Biochemist: A tryptophan sits on a helix at this site of a bacterial OsmC-like protein, amid many charged side chains. The binder is a 65-residue miniprotein with two helices joined by an aspartate-rich loop.

The target sequence is: MTELHLDLTIDKLSGPTKEHIKVNNYWAAVGLDRYHKNSKAEFEFNIDGISTKNIVTWDSKFPKVAMKEDKDIANHGGVALAWFVMSVIMDYKYVEQTEIGDGVDYRFSKTEPDDDDLNFLDEEYHFVEISGILEEKKSNTLVNRIKNKHEQINRGSKRDQSSSVVVTLFAKPTTVKEIHK

The starting binder is: QLSPATAAAINAAFSAYWEALKAIRARNGDDDDDDDDDDDDDDDPERRRLSYYMNLLLAKLLDQQ

Predicted structure:
Amino acid sequence: MTELHLDLTIDKLSGPTKEHIKVNNYWAAVGLDRYHKNSKAEFEFNIDGISTKNIVTWDSKFPKVAMKEDKDIANHGGVALAWFVMSVIMDYKYVEQTEIGDGVDYRFSKTEPDDDDLNFLDEEYHFVEISGILEEKKSNTLVNRIKNKHEQINRGSKRDQSSSVVVTLFAKPTTVKEIHK
Amino acid sequence: QLSPATAAAINAAFSAYWEALKAIRARNGDDDDDDDDDDDDDDDPERRRLSYYMNLLLAKLLDQQ
């Protein structure tokens, strides 16, 4: 079974700085360390209906006591796993943040943009709504979160663009990417 | 592999962050800490902006190490 280090995102994804990627990876490590030992876990990746498993390893050498807000762990950790899936697994090269009101968090490209600052062509991007769940509860399940994020995309200005939902459940662990139709 | 100086700066940044979060919660009147949700769907723009800036600060501190 192939082992993949979460920090591979640093080598694969441009837009954010390597330190920004590393910070998000530390948030993910905090969430993963709650449920998995030895900085390692067998992840299930479900990408557009195709399930694979990989051993994922991560760096736990950050001061964990400082990263204690569950919403931050789930949110920033979820971003780390989504960036990992989109870059390391799906070979997207570039990401940037979208506008509030778009209904999606980030937009990805298979190519890096040129030095032109005209980034208004939506057709060049794949839009991604990202979420994270530490542990499922009766009212907060992976299935329902995916459904709600699809509904969020349908309410936003980018609903007619190429888009996906990416949700991580840290306790299992699994990351689901699901194309939005 | 954080240096002691970087670790101290990060801890100080988090202390300031927690105080800012408390101020936001107090202004919003949300003192109920019954955390029945790991829900990242908090649409409070002020909290989201604060959390984003905190991540940028952390990234800068790591860059300066």
């Amino acid at each position: 079974m192939t082992e993949l280090h979460l920090d591979l995102t640093i080598d694969k994804l441009s837009g954010p700085t390597k330190e920004h990627i590393k910070v998000n990876n530390y948030w993910a490590a905090v969430g993963l360390d709650r449920y998995h030992k030895n900085s390692k876990a067998e992840f299930e990746f479900n990408i557009d209906g195709i399930s694979t498993k990989n051993i994922v390893t991560w760096d736990s050498k950050f001061p964990k006591v400082a990263m204690k807000e569950d919403k931050d762990i789930a949110n920033h950790g979820g971003v780390a796993l989504a960036w990992f899936v989109m870059s390391v697994i799906m070979d997207y090269k570039y990401v940037e943040q979208t506008e509030i009101g778009d209904g999606v968090d980030y937009r990805f490209s298979k190519t890096e943009p040129d030095d032109d600052d005209l980034n208004f062509l939506d057709e060049e991007y794949h839009f991604v709504e990202i979420s994270g769940i530490l542990e499922e509860k009766k009212s907060n399940t992976l299935v329902n979160r995916i459904k709600n994020k699809h509904e969020q995309i349908n309410r936003g200005s980018k609903r007619d663009q190429s888009s996906s939902v990416v949700v991580t459940l840290f306790a299992k662990p699994t990351t689901v990417k699901e194309i939005h139709k | 592999q954080l240096s002691p100086a970087t670790a101290a700066a990060i801890n100080a940044a988090f202390s300031a962050y927690w105080e800012a979060l408390k101020a936001i919660r107090a202004r919003n009147g949300d003192d109920d800490d019954d955390d029945d949700d790991d829900d990242d769907d908090d649409d409070d723009p002020e909290r989201r902006r604060l959390s984003y800036y905190m991540n940028l600060l952390l990234a800068k501190l790591l860059d300066q190490q």

How do we judge a substitution?

Structural biologist: Every structure and outcome here is computed, not measured. We compare each candidate with the parent, the best design so far. Substitutions are always in the binder, and the residues they touch belong to the target.

Biochemist: What does L21F do?

Structural biologist: Leu21, on the first helix, rests against the target's Glu69. The substitution is predicted to destabilize the complex greatly, leaving no reliable binding pose. A rigid ring may not fit where leucine does.

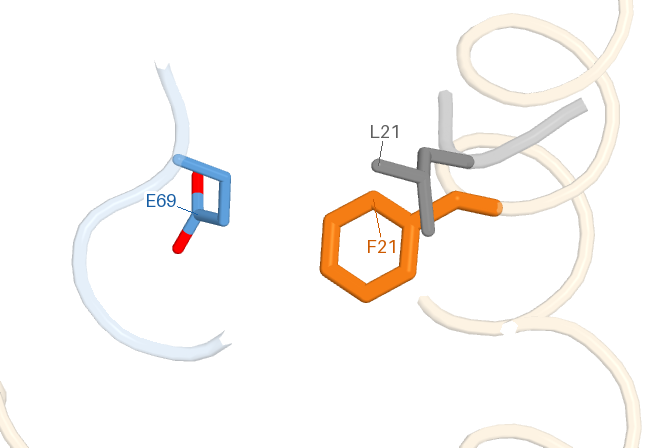
L21F beside Glu69, with the old side chain gray, the new one orange and target residues blue. Only one of the repeated predictions is pictured each time, with dashes for its possible hydrogen bonds; the text goes by what most predictions agree on, which may be fewer bonds.

Biochemist: And D42A+S51D+L58A?

Structural biologist: Asp42, in the loop, grazes Lys71. On the second helix, Ser51 hydrogen-bonds to Asp72 and His76, and Leu58 lies against Val23. A large destabilization is predicted, with no dependable pose. A carboxylate beside Asp72 and lost hydrophobic packing are both plausible causes.

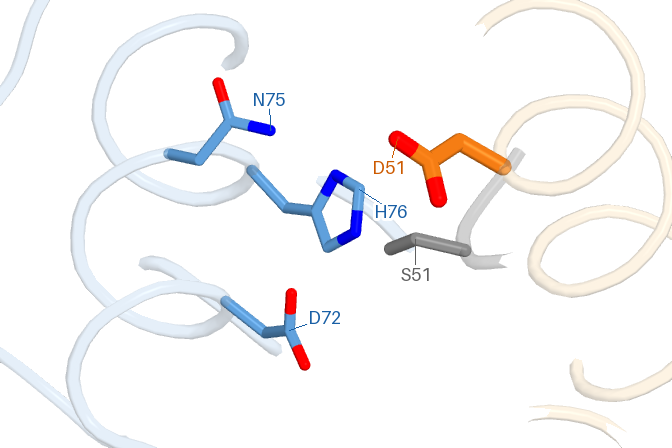
S51D with the target's Asp72, Asn75 and His76.

Biochemist: What about Q1A+Y17R?

Structural biologist: Gln1 only brushes Lys61, while Tyr17, on the first helix, packs against Asp72 and hydrogen-bonds to it. The pair is predicted to destabilize the complex severely, and the binder's placement becomes uncertain. Arginine could pair with aspartate, but perhaps cannot replace the ring's fit.

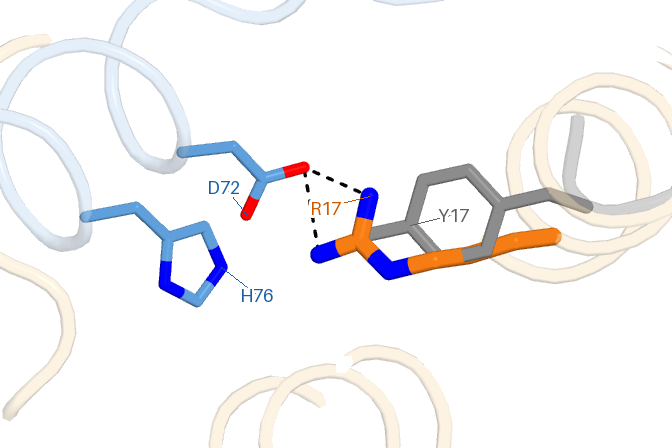
Y17R with the target's Asp72 and His76.

Biochemist: How does R25I+D42E+R47Y fare?

Structural biologist: Arg25, on the first helix, forms a salt bridge with Glu69, and Asp42 skims Lys71. Arg47, on the second, leans on Lys71 and pairs with Asp72. This is predicted to be strongly destabilizing, with no convincing pose. Removing both positive partners of that acidic patch is the likeliest explanation.

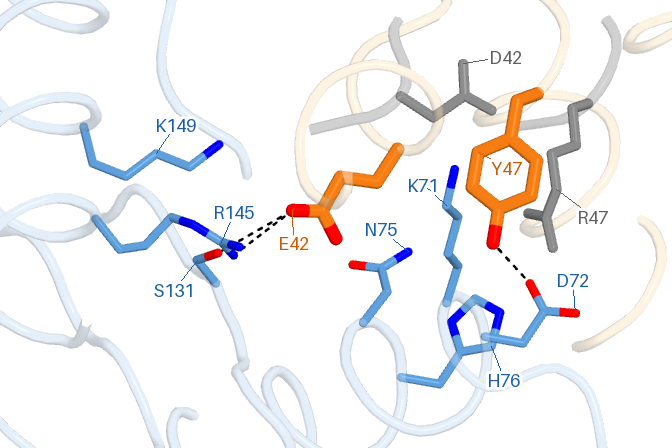
R47Y and D42E near the target's Lys71, Asp72 and Arg145.

Biochemist: Suppose we take F14W.

Structural biologist: Phe14, on the first helix, packs against Ala66 and the site's tryptophan, Trp27. The larger ring is predicted to destabilize the complex markedly. It hydrogen-bonds to the Val65 backbone and touches Val65, Ala66 and Lys68, but leaves Trp27. The pose shifts, and the binder's Asp39 loses its salt bridge to Arg145. The extra bulk apparently dislodges the binder.

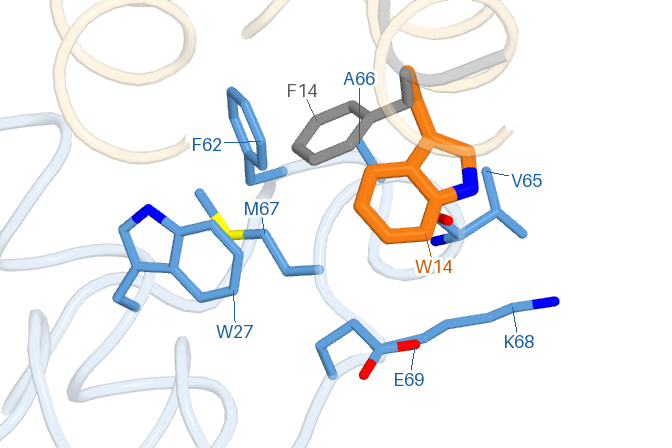
F14W among the target's Trp27, Val65, Ala66 and Lys68.

Biochemist: What happens with Y17L+L21V+L62F?

Structural biologist: Tyr17 holds Asp72, Leu21 meets Glu69, and Leu62, late in the second helix, lightly touches Glu19, Val23 and Tyr26. Together they are predicted to destabilize the complex heavily, and no trustworthy pose emerges. Losing the tyrosine's hydrogen bond may matter, though any of the three could be responsible.

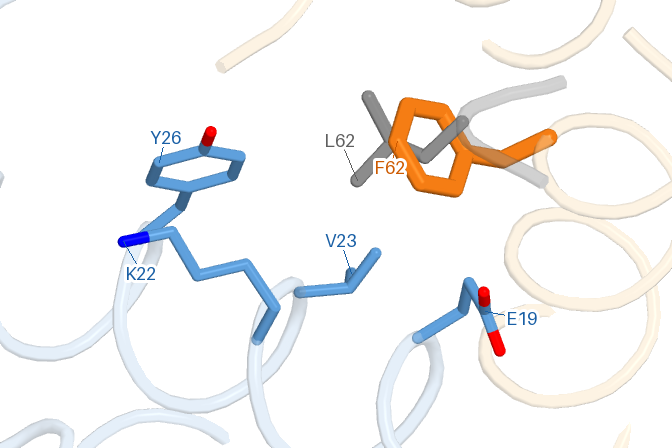
L62F near the target's Glu19, Val23 and Tyr26.

Biochemist: And Y52F+A59G?

Structural biologist: Both are on the second helix, Tyr52 against Gln97 and Ala59 against Glu19 and His20. The prediction is a large destabilization, without a settled pose. Glycine removes a packing methyl and tends to loosen helices, but the missing tyrosine hydroxyl could also contribute.

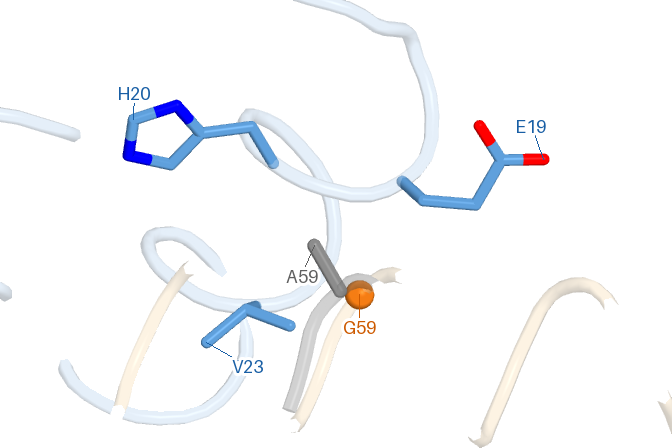
A59G with the target's Glu19, His20 and Val23.

Biochemist: Where does N11D+D37E+D40S lead?

Structural biologist: Asn11, on the first helix, has no lasting contact. In the loop, Asp37 grazes Lys71 and Asp40 forms a salt bridge with Arg145. The set is predicted to destabilize the complex. Asp11 stays free, Glu37 packs against Lys71, and Ser40 only brushes Lys71, Asn75 and Arg145. Serine may give up the bridge without offering useful packing in return.

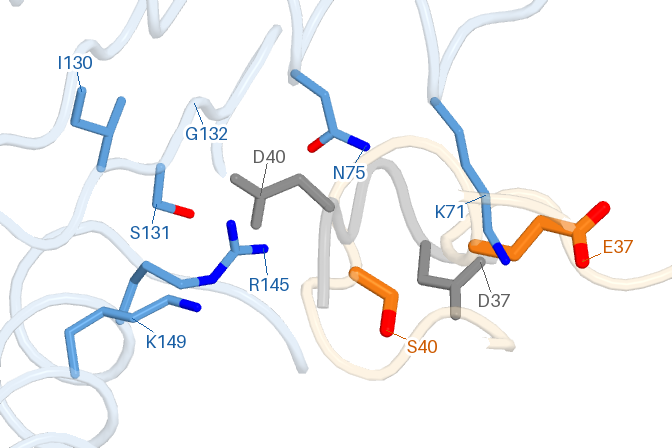
D40S and D37E near the target's Lys71, Asn75 and Arg145.

Biochemist: What about W18Y?

Structural biologist: Trp18, on the first helix, lies against Lys68. Tyrosine is predicted to stabilize the complex, so this becomes the parent. Tyr18 packs against Ala66, Lys68 and Glu69 and hydrogen-bonds to the backbone of Ala66 and Lys68. The slimmer ring seems to settle along this target loop with its hydroxyl in reach of the main chain.

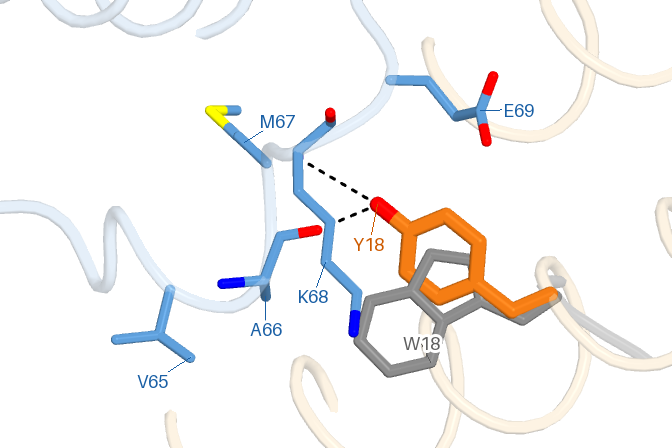
W18Y beside the target's Ala66, Lys68 and Glu69.

Biochemist: What does L62T do?

Structural biologist: In this parent, Leu62 packs against Glu19. Threonine is predicted to destabilize the complex sharply, leaving no credible pose. Being shorter, more polar and less suited to helices, it probably supports this end of the interface poorly.

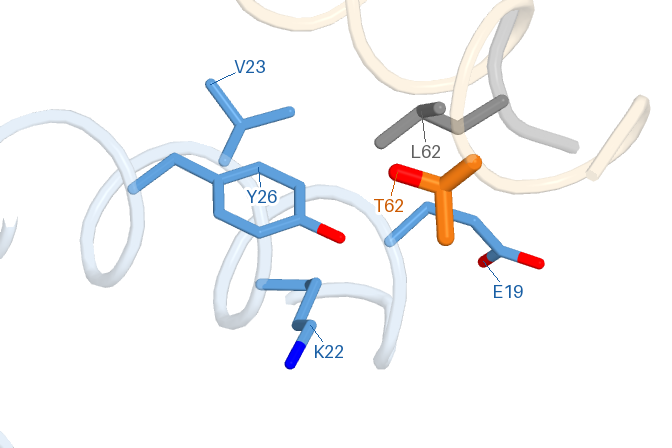
L62T near the target's Glu19, Val23 and Tyr26.

Biochemist: And D33N+D63A?

Structural biologist: Asp33, in the loop, has no steady partner. Asp63, near the second helix's end, presses against Glu19, a like charge. The pair is predicted to stabilize the complex and is carried forward. Asn33 remains free, while Ala63 still touches Glu19. Relief of repulsion is the natural inference, though neither substitution appears alone.

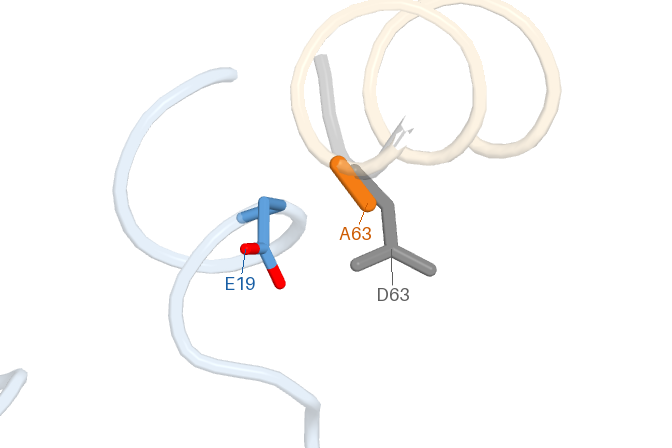
D63A beside the target's Glu19.

Biochemist: How about D43E?

Structural biologist: Asp43, in the loop, forms a salt bridge with Lys71. Predicted stability is essentially unchanged, so the parent stays. Glu43 holds no steady contact, but the binder's Arg48 gains a bridge to Asp105, which may compensate.

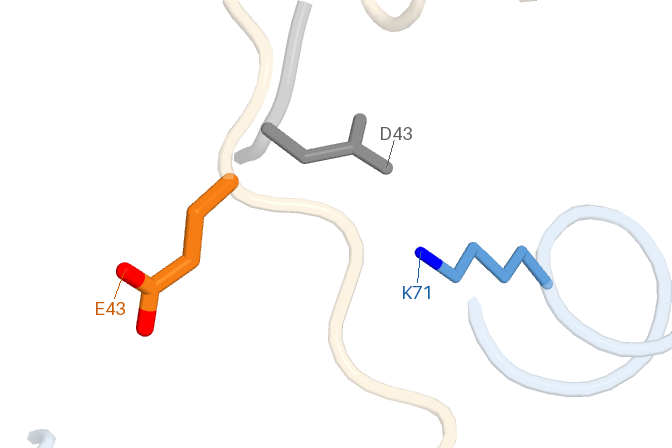
D43E with the target's Lys71.

Biochemist: What comes of D39E+R47H+N55A?

Structural biologist: Asp39 pairs with Arg145, and Arg47 touches Lys71 and pairs with Asp72. Asn55, midway along the second helix, hydrogen-bonds to Asn24, Trp27 and His76. The complex is predicted to be about as stable as before, and the parent is retained. Glu39 only grazes Lys71 and Arg145, His47 packs against Glu69 and Lys71 and hydrogen-bonds to Asp72, and Ala55 rests on Trp27. New bridges, from the binder's Asp42 to Lys149 and Arg48 to Asp105, may offset the losses, although Asp42 also nears the acidic Glu129.

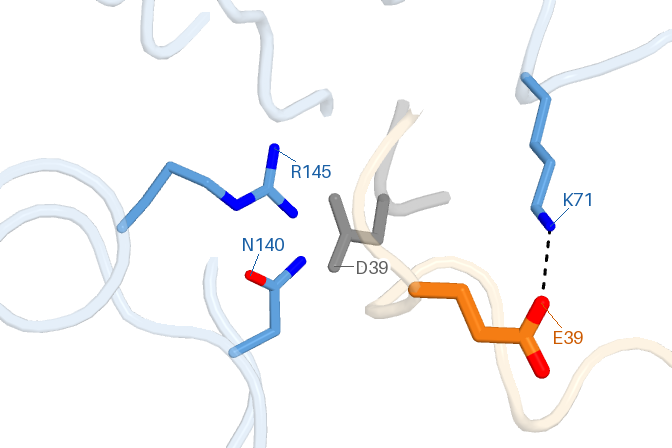
D39E near the target's Lys71, Asn140 and Arg145.

Biochemist: And D40L+Y53E+A59I?

Structural biologist: Asp40 now only skims Ser131, Arg145 and Lys149. Tyr53, on the second helix, has no steady contact, and Ala59 meets Glu19 and His20. This candidate is predicted to stabilize the complex and becomes the parent. Leu40 packs against Lys71 and Asn75, Ile59 extends its contacts to Val23, and Glu53 stays free.

Elsewhere in the binder, Asp38 gains contact with Ala74 and Asp39 pairs with Lys149, though Asp41 approaches the like-charged Asp105. Arg47 leaves Lys71, and the hydrogen bonds from Tyr52 to Gln97 and Asn55 to His76 disappear. Added nonpolar packing plausibly outweighs these costs, but no single substitution can take the credit.

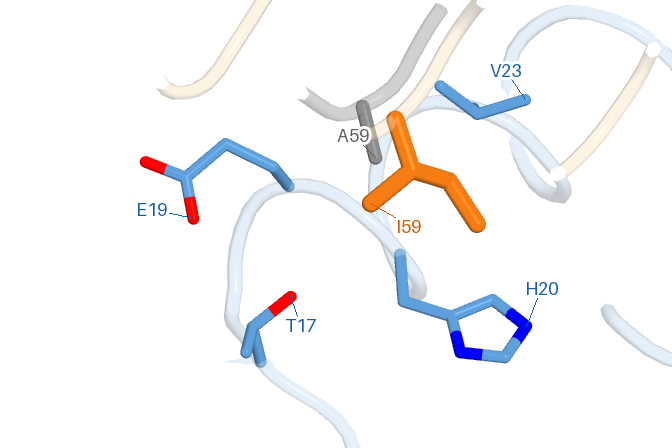
A59I with the target's Glu19, His20 and Val23.

Biochemist: What does N55Q change?

Structural biologist: Asn55 hydrogen-bonds to Asn24 and Trp27 and lies against His76. Glutamine is predicted to leave stability much the same, and is not adopted. It keeps those contacts and restores the hydrogen bond to His76, which apparently adds little.

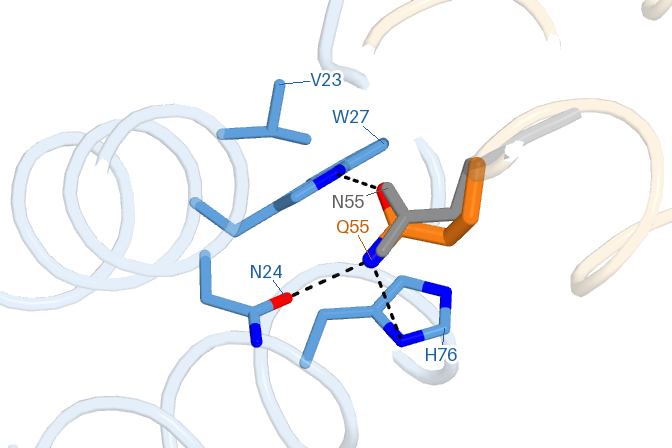
N55Q among the target's Asn24, Trp27 and His76.

Biochemist: What about L40D+A63D?

Structural biologist: Leu40 lies against Lys71 and Asn75, and Ala63 against Glu19. Returning both to aspartate is predicted to destabilize the complex, so the parent stands. Asp40 forms salt bridges with Arg145 and Lys149, and the binder's Arg47 regains Lys71. However, Asp63 again faces Glu19's charge, and the binder loses the contacts of Tyr18 with Glu69, Asp38 with Ala74 and Asp39 with Lys149. Repulsion, lost packing or both probably outweigh the new bridges.

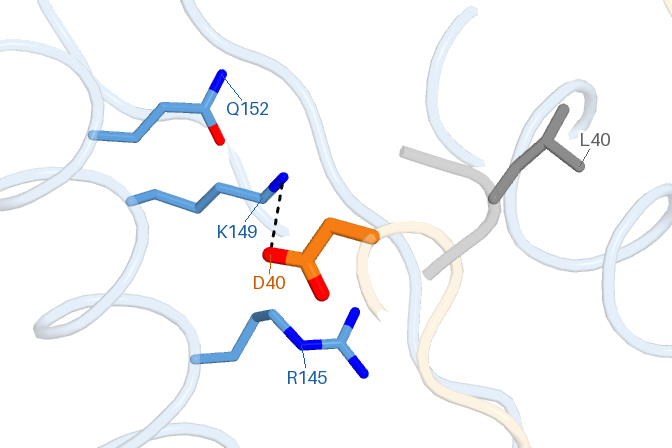
L40D near the target's Arg145, Lys149 and Gln152, with the old binder laid onto the new pose.

Biochemist: And D35G?

Structural biologist: Asp35, in the loop, has no steady contact. Glycine is predicted to be neutral for the complex and is not kept. It also makes no lasting contact, which presumably explains the indifference.

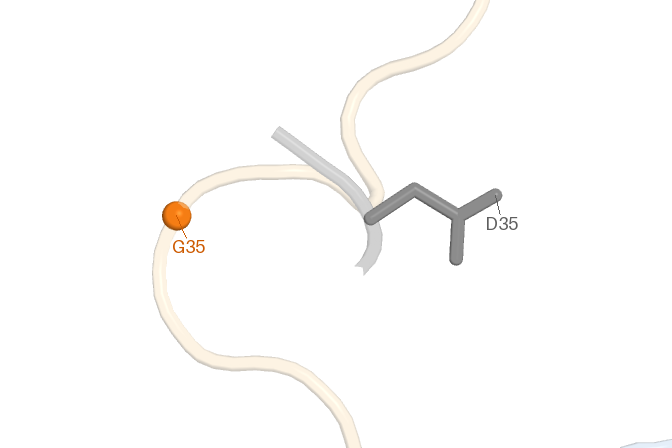
D35G, with the old binder laid onto the new pose and no target residue close enough to draw.

Biochemist: Which design comes out best overall?

Structural biologist: The one carrying W18Y+D33N+D40L+Y53E+A59I+D63A. It is predicted to form a far more stable complex than the starting binder, and its interface is modelled with confidence.

Its sequence is: QLSPATAAAINAAFSAYYEALKAIRARNGDDDNDDDDDDLDDDDPERRRLSYEMNLLLIKLLAQQ

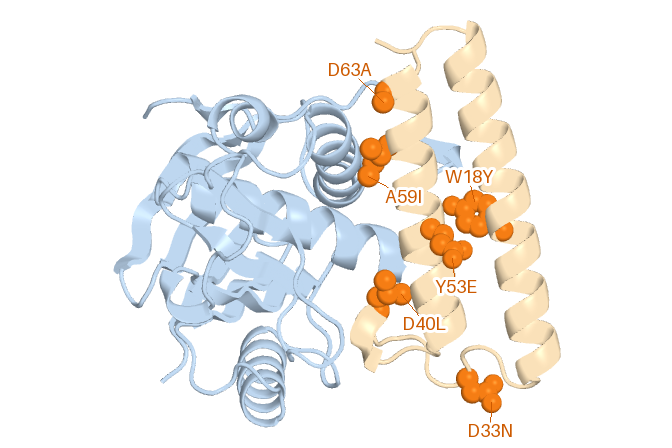
The final complex, with the target pale blue, the binder pale orange and side chains that differ from the start as orange spheres.

Biochemist: So what does this target want from a binder?

Structural biologist: On the first helix, the predictions favor Phe14 against the target's Trp27, Tyr18 reaching the backbone of Ala66 and Lys68, and Leu21 beside Glu69. The acidic Glu69 and Asp72 suit positive or hydrogen-bonding partners, supplied by the binder's Tyr17, Arg25, Arg47 and Ser51, though that evidence comes from combined substitutions.

On the second helix, they favor aliphatic side chains at 58, 59 and 62 over the target's Glu19, His20 and Val23, and an uncharged residue at 63. Position 55 appears tolerant. In the loop, they favor aspartates facing the target's Arg145 and Lys149, with leucine at 40.

They argue against larger rings at 14 and 21 and threonine at 62. Less certainly, they discourage glycine at 59 and acidic side chains facing Glu19 or Asp72. An added hydrogen bond or salt bridge offers no assurance of a predicted gain if the surrounding packing suffers.